The starting design is a nanobody that lies across the strands of its target, the activator of photopigment and puc with BLUF domain protein from Alphaproteobacteria. All structures and outcomes here are computed predictions, and none is measured.

Target: MKQILYASVSSRTDGHPVDIFALLEQSRHNNAIDGITGLLWTDGHRFLQVIEGDDTAADACFARIRADDRHTAIVVILERPVQRREFGYWAMAHKTRHEMADVHDHRIRRMMENAAEDVRAPFLELISTREVA

Starting nanobody: EVQLLESGGGLVQPGGSLRLSCAASGRIANFIAMAWFRQAPGKERELVSEIAIGGIINYADSVKGRFTISRDNSKNTLYLQMNSLKPEDTAVYYCNAFAVGPHRLYNYWGQGTLVTVSS

Predicted complex (target, then binder):
Amino acid sequence: MKQILYASVSSRTDGHPVDIFALLEQSRHNNAIDGITGLLWTDGHRFLQVIEGDDTAADACFARIRADDRHTAIVVILERPVQRREFGYWAMAHKTRHEMADVHDHRIRRMMENAAEDVRAPFLELISTREVA
Amino acid sequence: EVQLLESGGGLVQPGGSLRLSCAASGRIANFIAMAWFRQAPGKERELVSEIAIGGIINYADSVKGRFTISRDNSKNTLYLQMNSLKPEDTAVYYCNAFAVGPHRLYNYWGQGTLVTVSS
Repeated sequence: MKQILYASVSSRTDGHPVDIFALLEQSRHNNAIDGITGLLWTDGHRFLQVIEGDDTAADACFARIRADDRHTAIVVILERPVQRREFGYWAMAHKTRHEMADVHDHRIRRMMENAAEDVRAPFLELISTREVA
Repeated sequence: EVQLLESGGGLVQPGGSLRLSCAASGRIANFIAMAWFRQAPGKERELVSEIAIGGIINYADSVKGRFTISRDNSKNTLYLQMNSLKPEDTAVYYCNAFAVGPHRLYNYWGQGTLVTVSS
């Protein structure tokens, strides 16, 4: 079993965020079928995701991620073996203009409460250095 | 460590122009994107424009056609040319650099520069 953590940015040029509802629906469905757990953070323009699962399933999932033309500039932060899942299911945390920053941060911290520090630190860096209201 | 310093903000009349600059002190070796964000009083910080590695450029709908983002790699400086300014463009403008190092994520923010569009 392995984890892959990567960052990327939207490939849109027209100012609109990536369609978050379509992304959530497709990813939740596919990941449940493939036994992929993890966390996707996004504000519609930037992406940070960790996926975990059996080596073959995680590699296939990441191959689909690389091929997805909704984002670009994909850079792997870490890729490592794990003995057991650190996430119970696959989830998305979407920062919206209607969500208070404290609520958003608390929700993200809960979603990764069982994750190792090397996985949590990049997510905490994103929420701690953003002064979004 | 990298520091971002914005300049070029100020008071301008509607229809006027400003050019914002963001100088990076230090090297951003593995940046993914550099961007301008803005935050008006009582509003959320929003993306204005972004230039990604590989050259993809994104503009918010509200500024497309009026604003131009550019980067000078030799000076390690990001620019935002703002034309046809409107009162709705009044905000603090922040420079941002999104980067990855070995096993690390960096999300650098400048201190911001105030743009006021008012008669």

Numbering runs sequentially along each chain, without an antibody scheme. The binder's CDR1 and CDR3 loops cover a nonpolar patch including target Ala7, Val9, Val75 and Ile77. CDR2 follows the target loop from Ser11 to Gly15, and binder Glu50 forms a salt bridge with target Arg46. Each round edits the best nanobody so far, called the template, and is compared with it by a computational score.

## Round 1: F98E

Problem: Binder Phe98 rests against target Ala7, Val9 and Arg46. What happens when F98E puts an acid beside that arginine?

Solution: The variant is far inferior by the score, and the template stays. No reliable binding arrangement emerges, probably because burying a charge among nonpolar residues costs more than the arginine can repay.

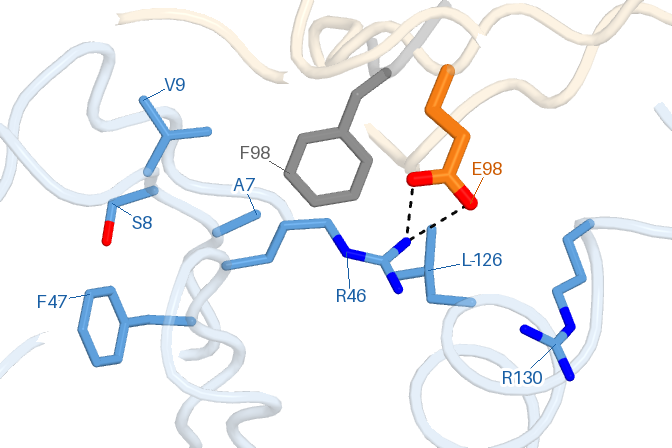
F98E, with the old side chain gray, the new one orange, and target residues including Ala7, Val9 and Arg46 blue. These views use one predicted model apiece and draw its polar contacts as dashes; the description keeps to bonds found in a majority of the models.

## Round 2: N58Y/N96E

Problem: Binder Asn58 hydrogen-bonds to the backbone of target Arg12 and Gly15, and binder Asn96 to target Arg46. How does N58Y/N96E fare?

Solution: It is far inferior by the score and is dropped. Its placement is uncertain; disrupted hydrogen bonds at either position could be responsible.

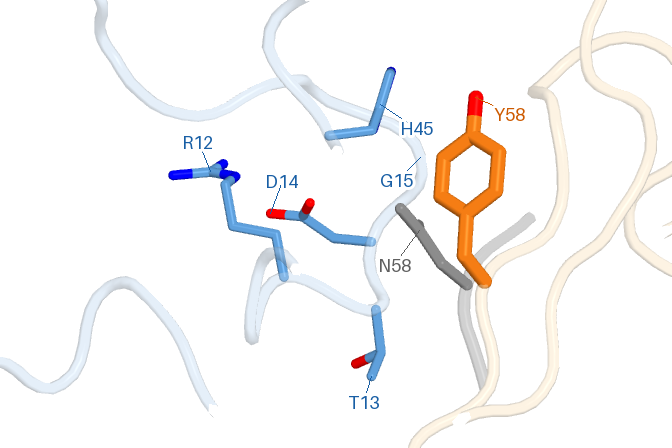
N58Y beside target Arg12, Thr13 and Gly15.

## Round 3: I53N/N96Q

Problem: Binder Ile53 touches target Ala73, while binder Asn96 bonds to target Arg46. What follows from I53N/N96Q?

Solution: By the score the pair is inferior, so the template stands. Gln96 keeps its bond, but Asn53 only grazes Ala73. Binder Leu47 loses target His45, and binder His103 loses its backbone bond to target Ile77. These losses may explain the decline, whichever edit causes them.

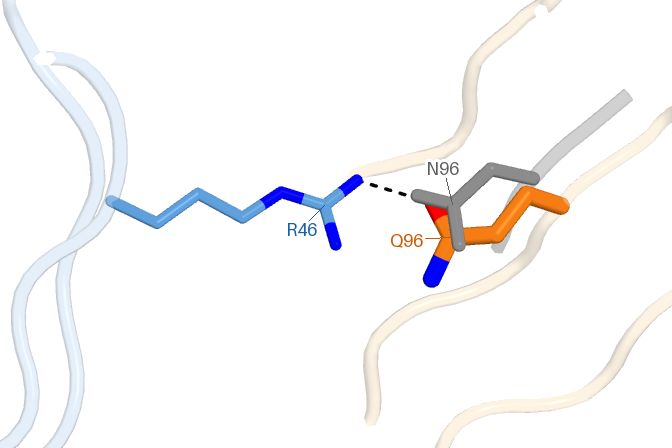
N96Q beside target Arg46.

## Round 4: I53S

Problem: What if I53S alone replaces the isoleucine lying against target Ala73?

Solution: This design is superior by the score and becomes the template. Ser53 scarcely reaches Ala73, while binder Ile32 gains contact with target Ser8. A smaller residue may let the neighbouring CDR1 settle closer.

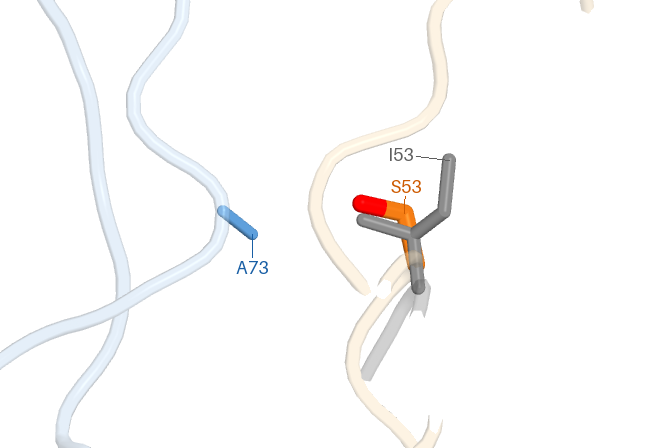
I53S beside target Ala73.

## Round 5: I32P/F98I

Problem: Binder Ile32 covers target Ala7, Ser8, Val9, Ala73 and Val75, and binder Phe98 meets target Ala7, Val9, Arg46 and Leu126. What does I32P/F98I do?

Solution: The result is far inferior by the score and is discarded. No dependable complex is predicted. Proline may distort CDR1 and isoleucine may underfill the ring's space, but their effects cannot be separated here.

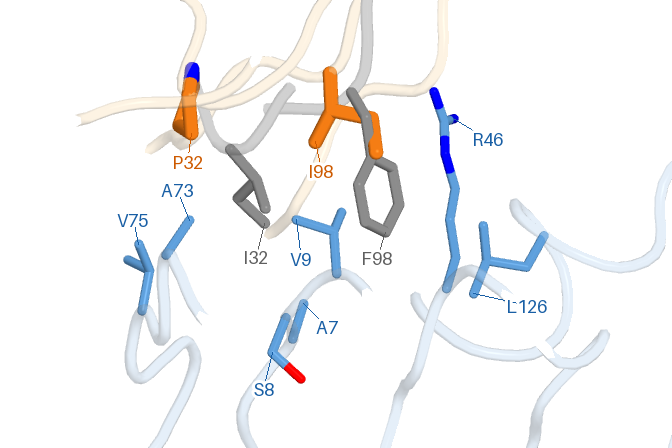
I32P/F98I among target Ala7, Val9, Arg46 and Val75.

## Round 6: H103N

Problem: In this template, binder His103 leans on target Leu78. How does the smaller amide of H103N compare?

Solution: The two are about level by the score, so histidine stays. Asn103 just brushes target Ile77 and Leu78, while binder Gln39 and Tyr94 pick up target Glu131 and Val132, respectively. Perhaps the ring contributes little, or these gains offset its loss.

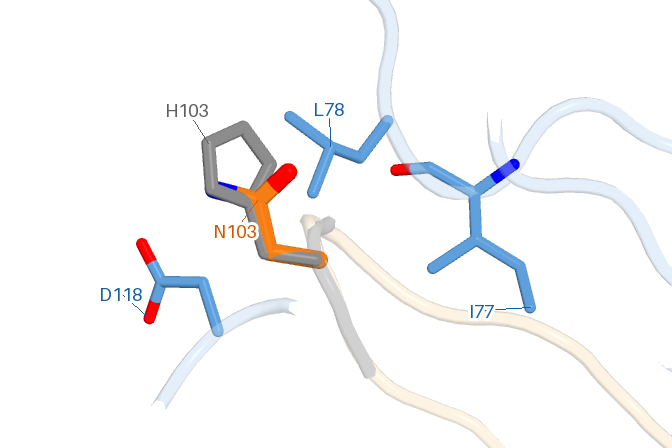
H103N near target Ile77, Leu78 and Asp118.

## Round 7: A33L/F98I

Problem: Binder Ala33 hardly reaches target Val9 and Arg46, while binder Phe98 contacts both, plus target Ala7 and Leu126. What comes of redistributing bulk with A33L/F98I?

Solution: The variant is inferior by the score and is not kept. Leu33 reaches Val9 and Arg46, but Ile98 retains only Arg46 and Leu126, and binder Ile32 loses target Ser8, Val9 and Ala73. Added bulk at 33 apparently cannot replace the ring, and may itself displace Ile32.

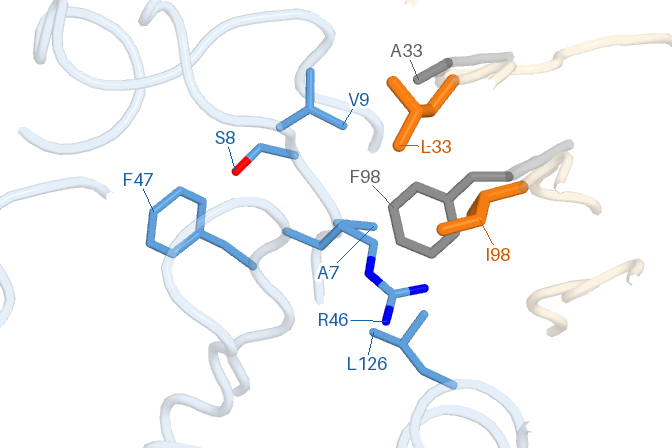
A33L/F98I among target Ala7, Val9, Arg46 and Leu126.

## Round 8: L105V

Problem: Binder Leu105 sits against target Ile77, Pro122 and Leu126. Does shortening it with L105V matter?

Solution: By the score there is little difference, and leucine remains. Val105 keeps Ile77 and Leu126 but not Pro122. Binder Ile32 loses target Ala7 through Val9, while binder Phe37 gains target His45 and binder Leu47 gains target Gly15, perhaps an even trade.

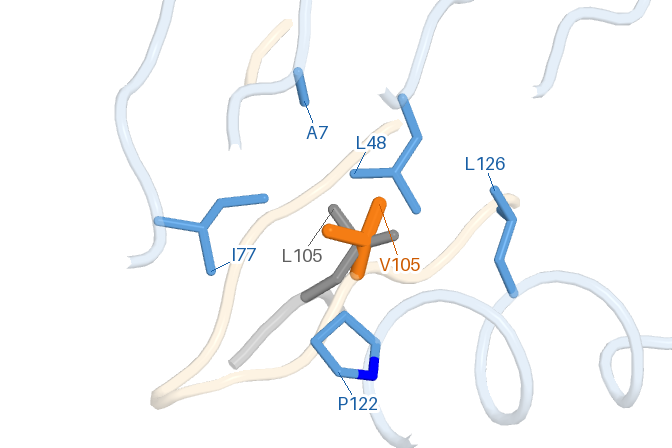
L105V near target Ile77, Pro122 and Leu126.

## Round 9: F98G

Problem: F98G removes the side chain that meets target Ala7, Val9, Arg46 and Leu126. How does the design respond?

Solution: It is far inferior by the score, leaving the template unchanged. The binder finds no convincing position. Since glycine adds no charge, lost packing or a looser loop is the likely cause.

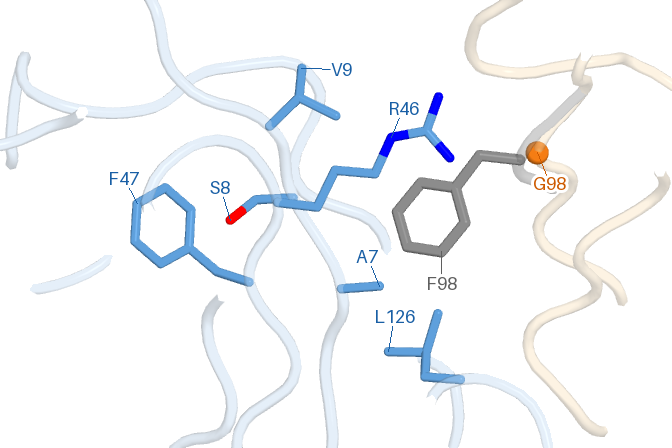
F98G among target Ala7, Val9, Arg46 and Leu126.

## Round 10: Y59H/F98N

Problem: Binder Tyr59 bonds backbone to backbone with target Gly15, and binder Phe98 spans target Ala7, Val9, Arg46 and Leu126. Where does Y59H/F98N land?

Solution: Far inferior by the score, it is set aside. No trustworthy arrangement is found. A small polar residue probably suits the patch under 98 poorly, though His59 may contribute.

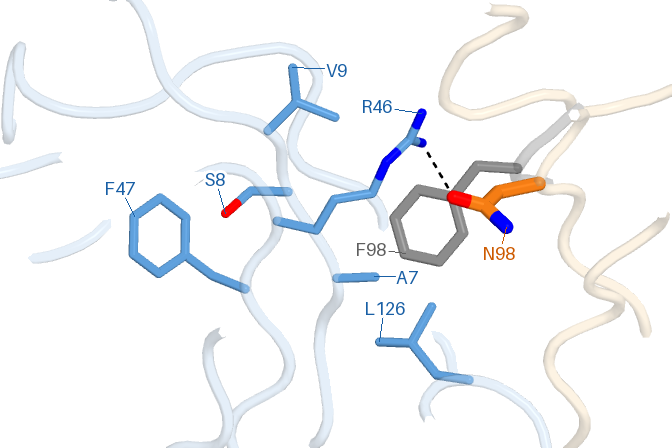
F98N near target Ala7, Val9 and Arg46.

## Round 11: G54T/F98W

Problem: Binder Gly54 has no lasting target contact, and binder Phe98 still covers target Ala7, Val9, Arg46 and Leu126. What happens when G54T/F98W enlarges both?

Solution: The pair is superior by the score and is carried forward. Thr54 hydrogen-bonds to target Thr72 and touches target Ala73. Trp98 gives up Val9 but adds target Trp41 and Phe47. The new bond, the broader aromatic packing or both could explain the gain.

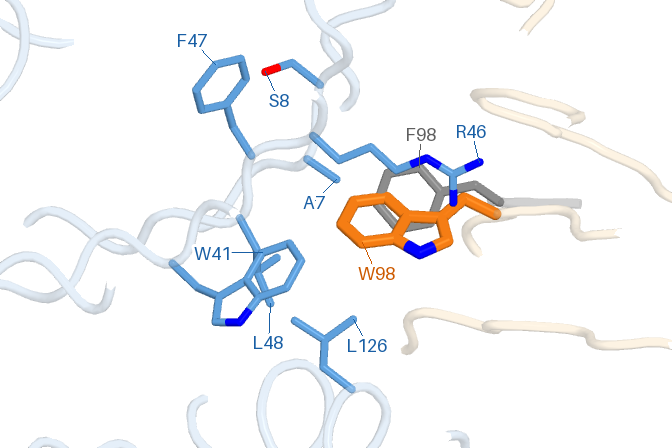
F98W among target Trp41, Arg46, Phe47 and Leu126.

## Round 12: E50N/H103K

Problem: Binder Glu50 pairs with target Arg46, and binder His103 touches target Leu78. What does the charge shift of E50N/H103K bring?

Solution: It roughly ties by the score, and the template is retained. The binder, however, sits differently. Asn50 contacts target Val75 and bonds to the Val76 backbone, while Lys103 bonds through its backbone to target Lys95 and Glu125. With the interface rearranged, the tie says little about the salt bridge's worth.

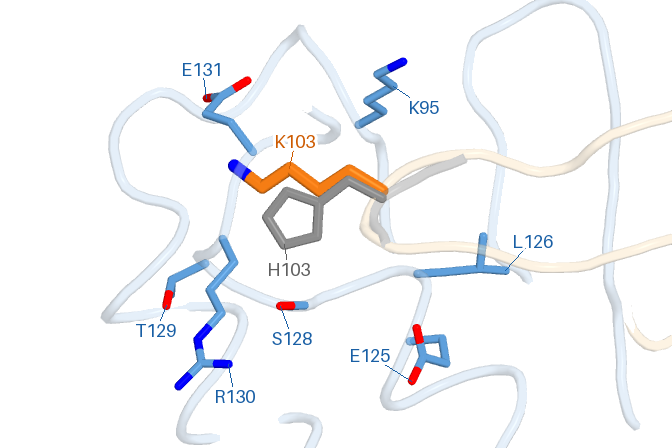
H103K with target Lys95, Glu125 and Ser128.

## Round 13: I57H

Problem: Binder Ile57 only skims target Arg12 and Thr13. What is the effect of I57H?

Solution: The design is comparable by the score and is not adopted. His57 just grazes Thr13, while other contacts shuffle: binder Asn58, for example, trades packing against target Arg12 for Gly15. Position 57 seems peripheral.

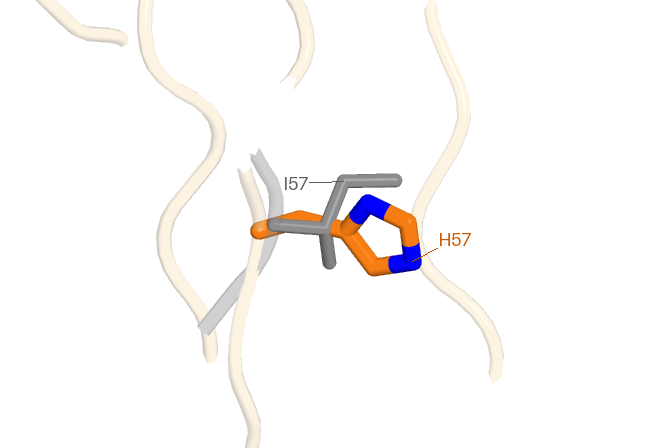
I57H, with no target residue near enough to draw.

## Round 14: A33V/I57H

Problem: Binder Ala33 now contacts target Val9, and binder Ile57 remains at the fringe of target Arg12 and Thr13. How does A33V/I57H compare?

Solution: It is superior by the score, and both edits enter the template. Val33 touches target Val9 and Arg46, and His57 stays marginal. Binder Glu50 adds a hydrogen bond to target His45, and binder Ala52 reaches Val9. Since I57H alone changes little, valine probably supplies the gain by filling a small gap. Leucine reaches the same partners in round 7, but alongside the loss of the ring at 98.

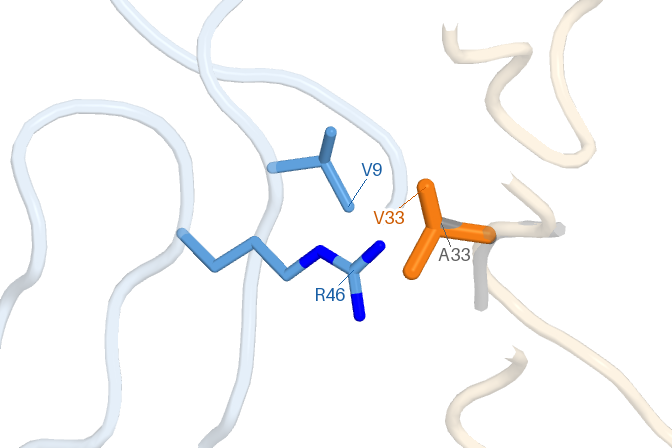
A33V beside target Val9 and Arg46.

## Round 15: W98E/L105I

Problem: Binder Trp98 lies against target Ala7, Trp41, Arg46, Phe47 and Leu126, and binder Leu105 against target Pro122 and Leu126. What does W98E/L105I yield?

Solution: A design far inferior by the score, so the template holds. Its position on the target is unresolved. Round 1 makes glutamate the likelier cause, although L105I is never tested alone.

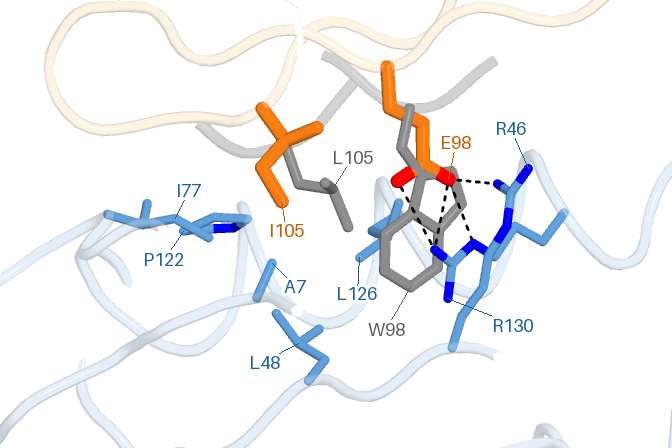
W98E/L105I among target Ala7, Arg46, Pro122 and Leu126.

## What the target favors

The best design comes from round 14, carries A33V/I53S/G54T/I57H/F98W, and is far superior to the start by the score, with a confidently predicted interface.

Final nanobody: EVQLLESGGGLVQPGGSLRLSCAASGRIANFIVMAWFRQAPGKERELVSEIASTGIHNYADSVKGRFTISRDNSKNTLYLQMNSLKPEDTAVYYCNAWAVGPHRLYNYWGQGTLVTVSS

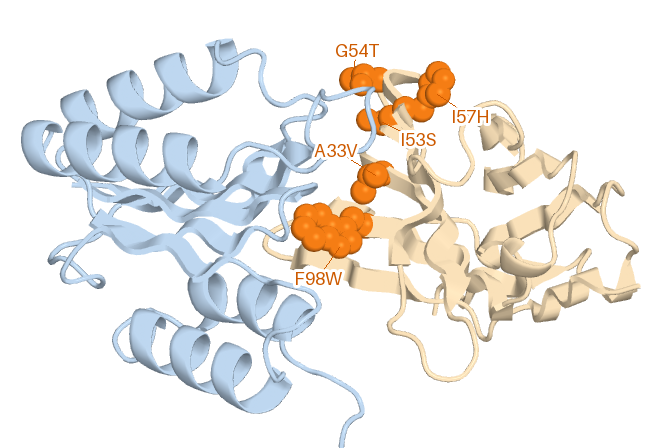
The final complex, with the target pale blue, the binder pale orange and side chains changed from the start as orange spheres.

The predictions favor a large aromatic residue at binder position 98, against target Ala7, Arg46 and Leu126. Around it they favor moderate nonpolar side chains: binder Ile32 and Val33 over target Val9, and leucine or valine at 105 against target Leu126. Binder Val100, never edited, covers target Val75 and Ile77.

In the modelled interface, binder Glu50 and Asn96 give target Arg46 its polar partners. CDR2 does well with a small serine at 53 and a threonine at 54 that bonds to target Thr72, though the threonine is never tested alone. Binder positions 57 and 103 appear tolerant.

Above all, the predictions argue against acidic, small or nonaromatic residues at 98. They also suggest caution with proline at 32 and with replacing binder Asn58 or Asn96, although that evidence comes only from paired edits.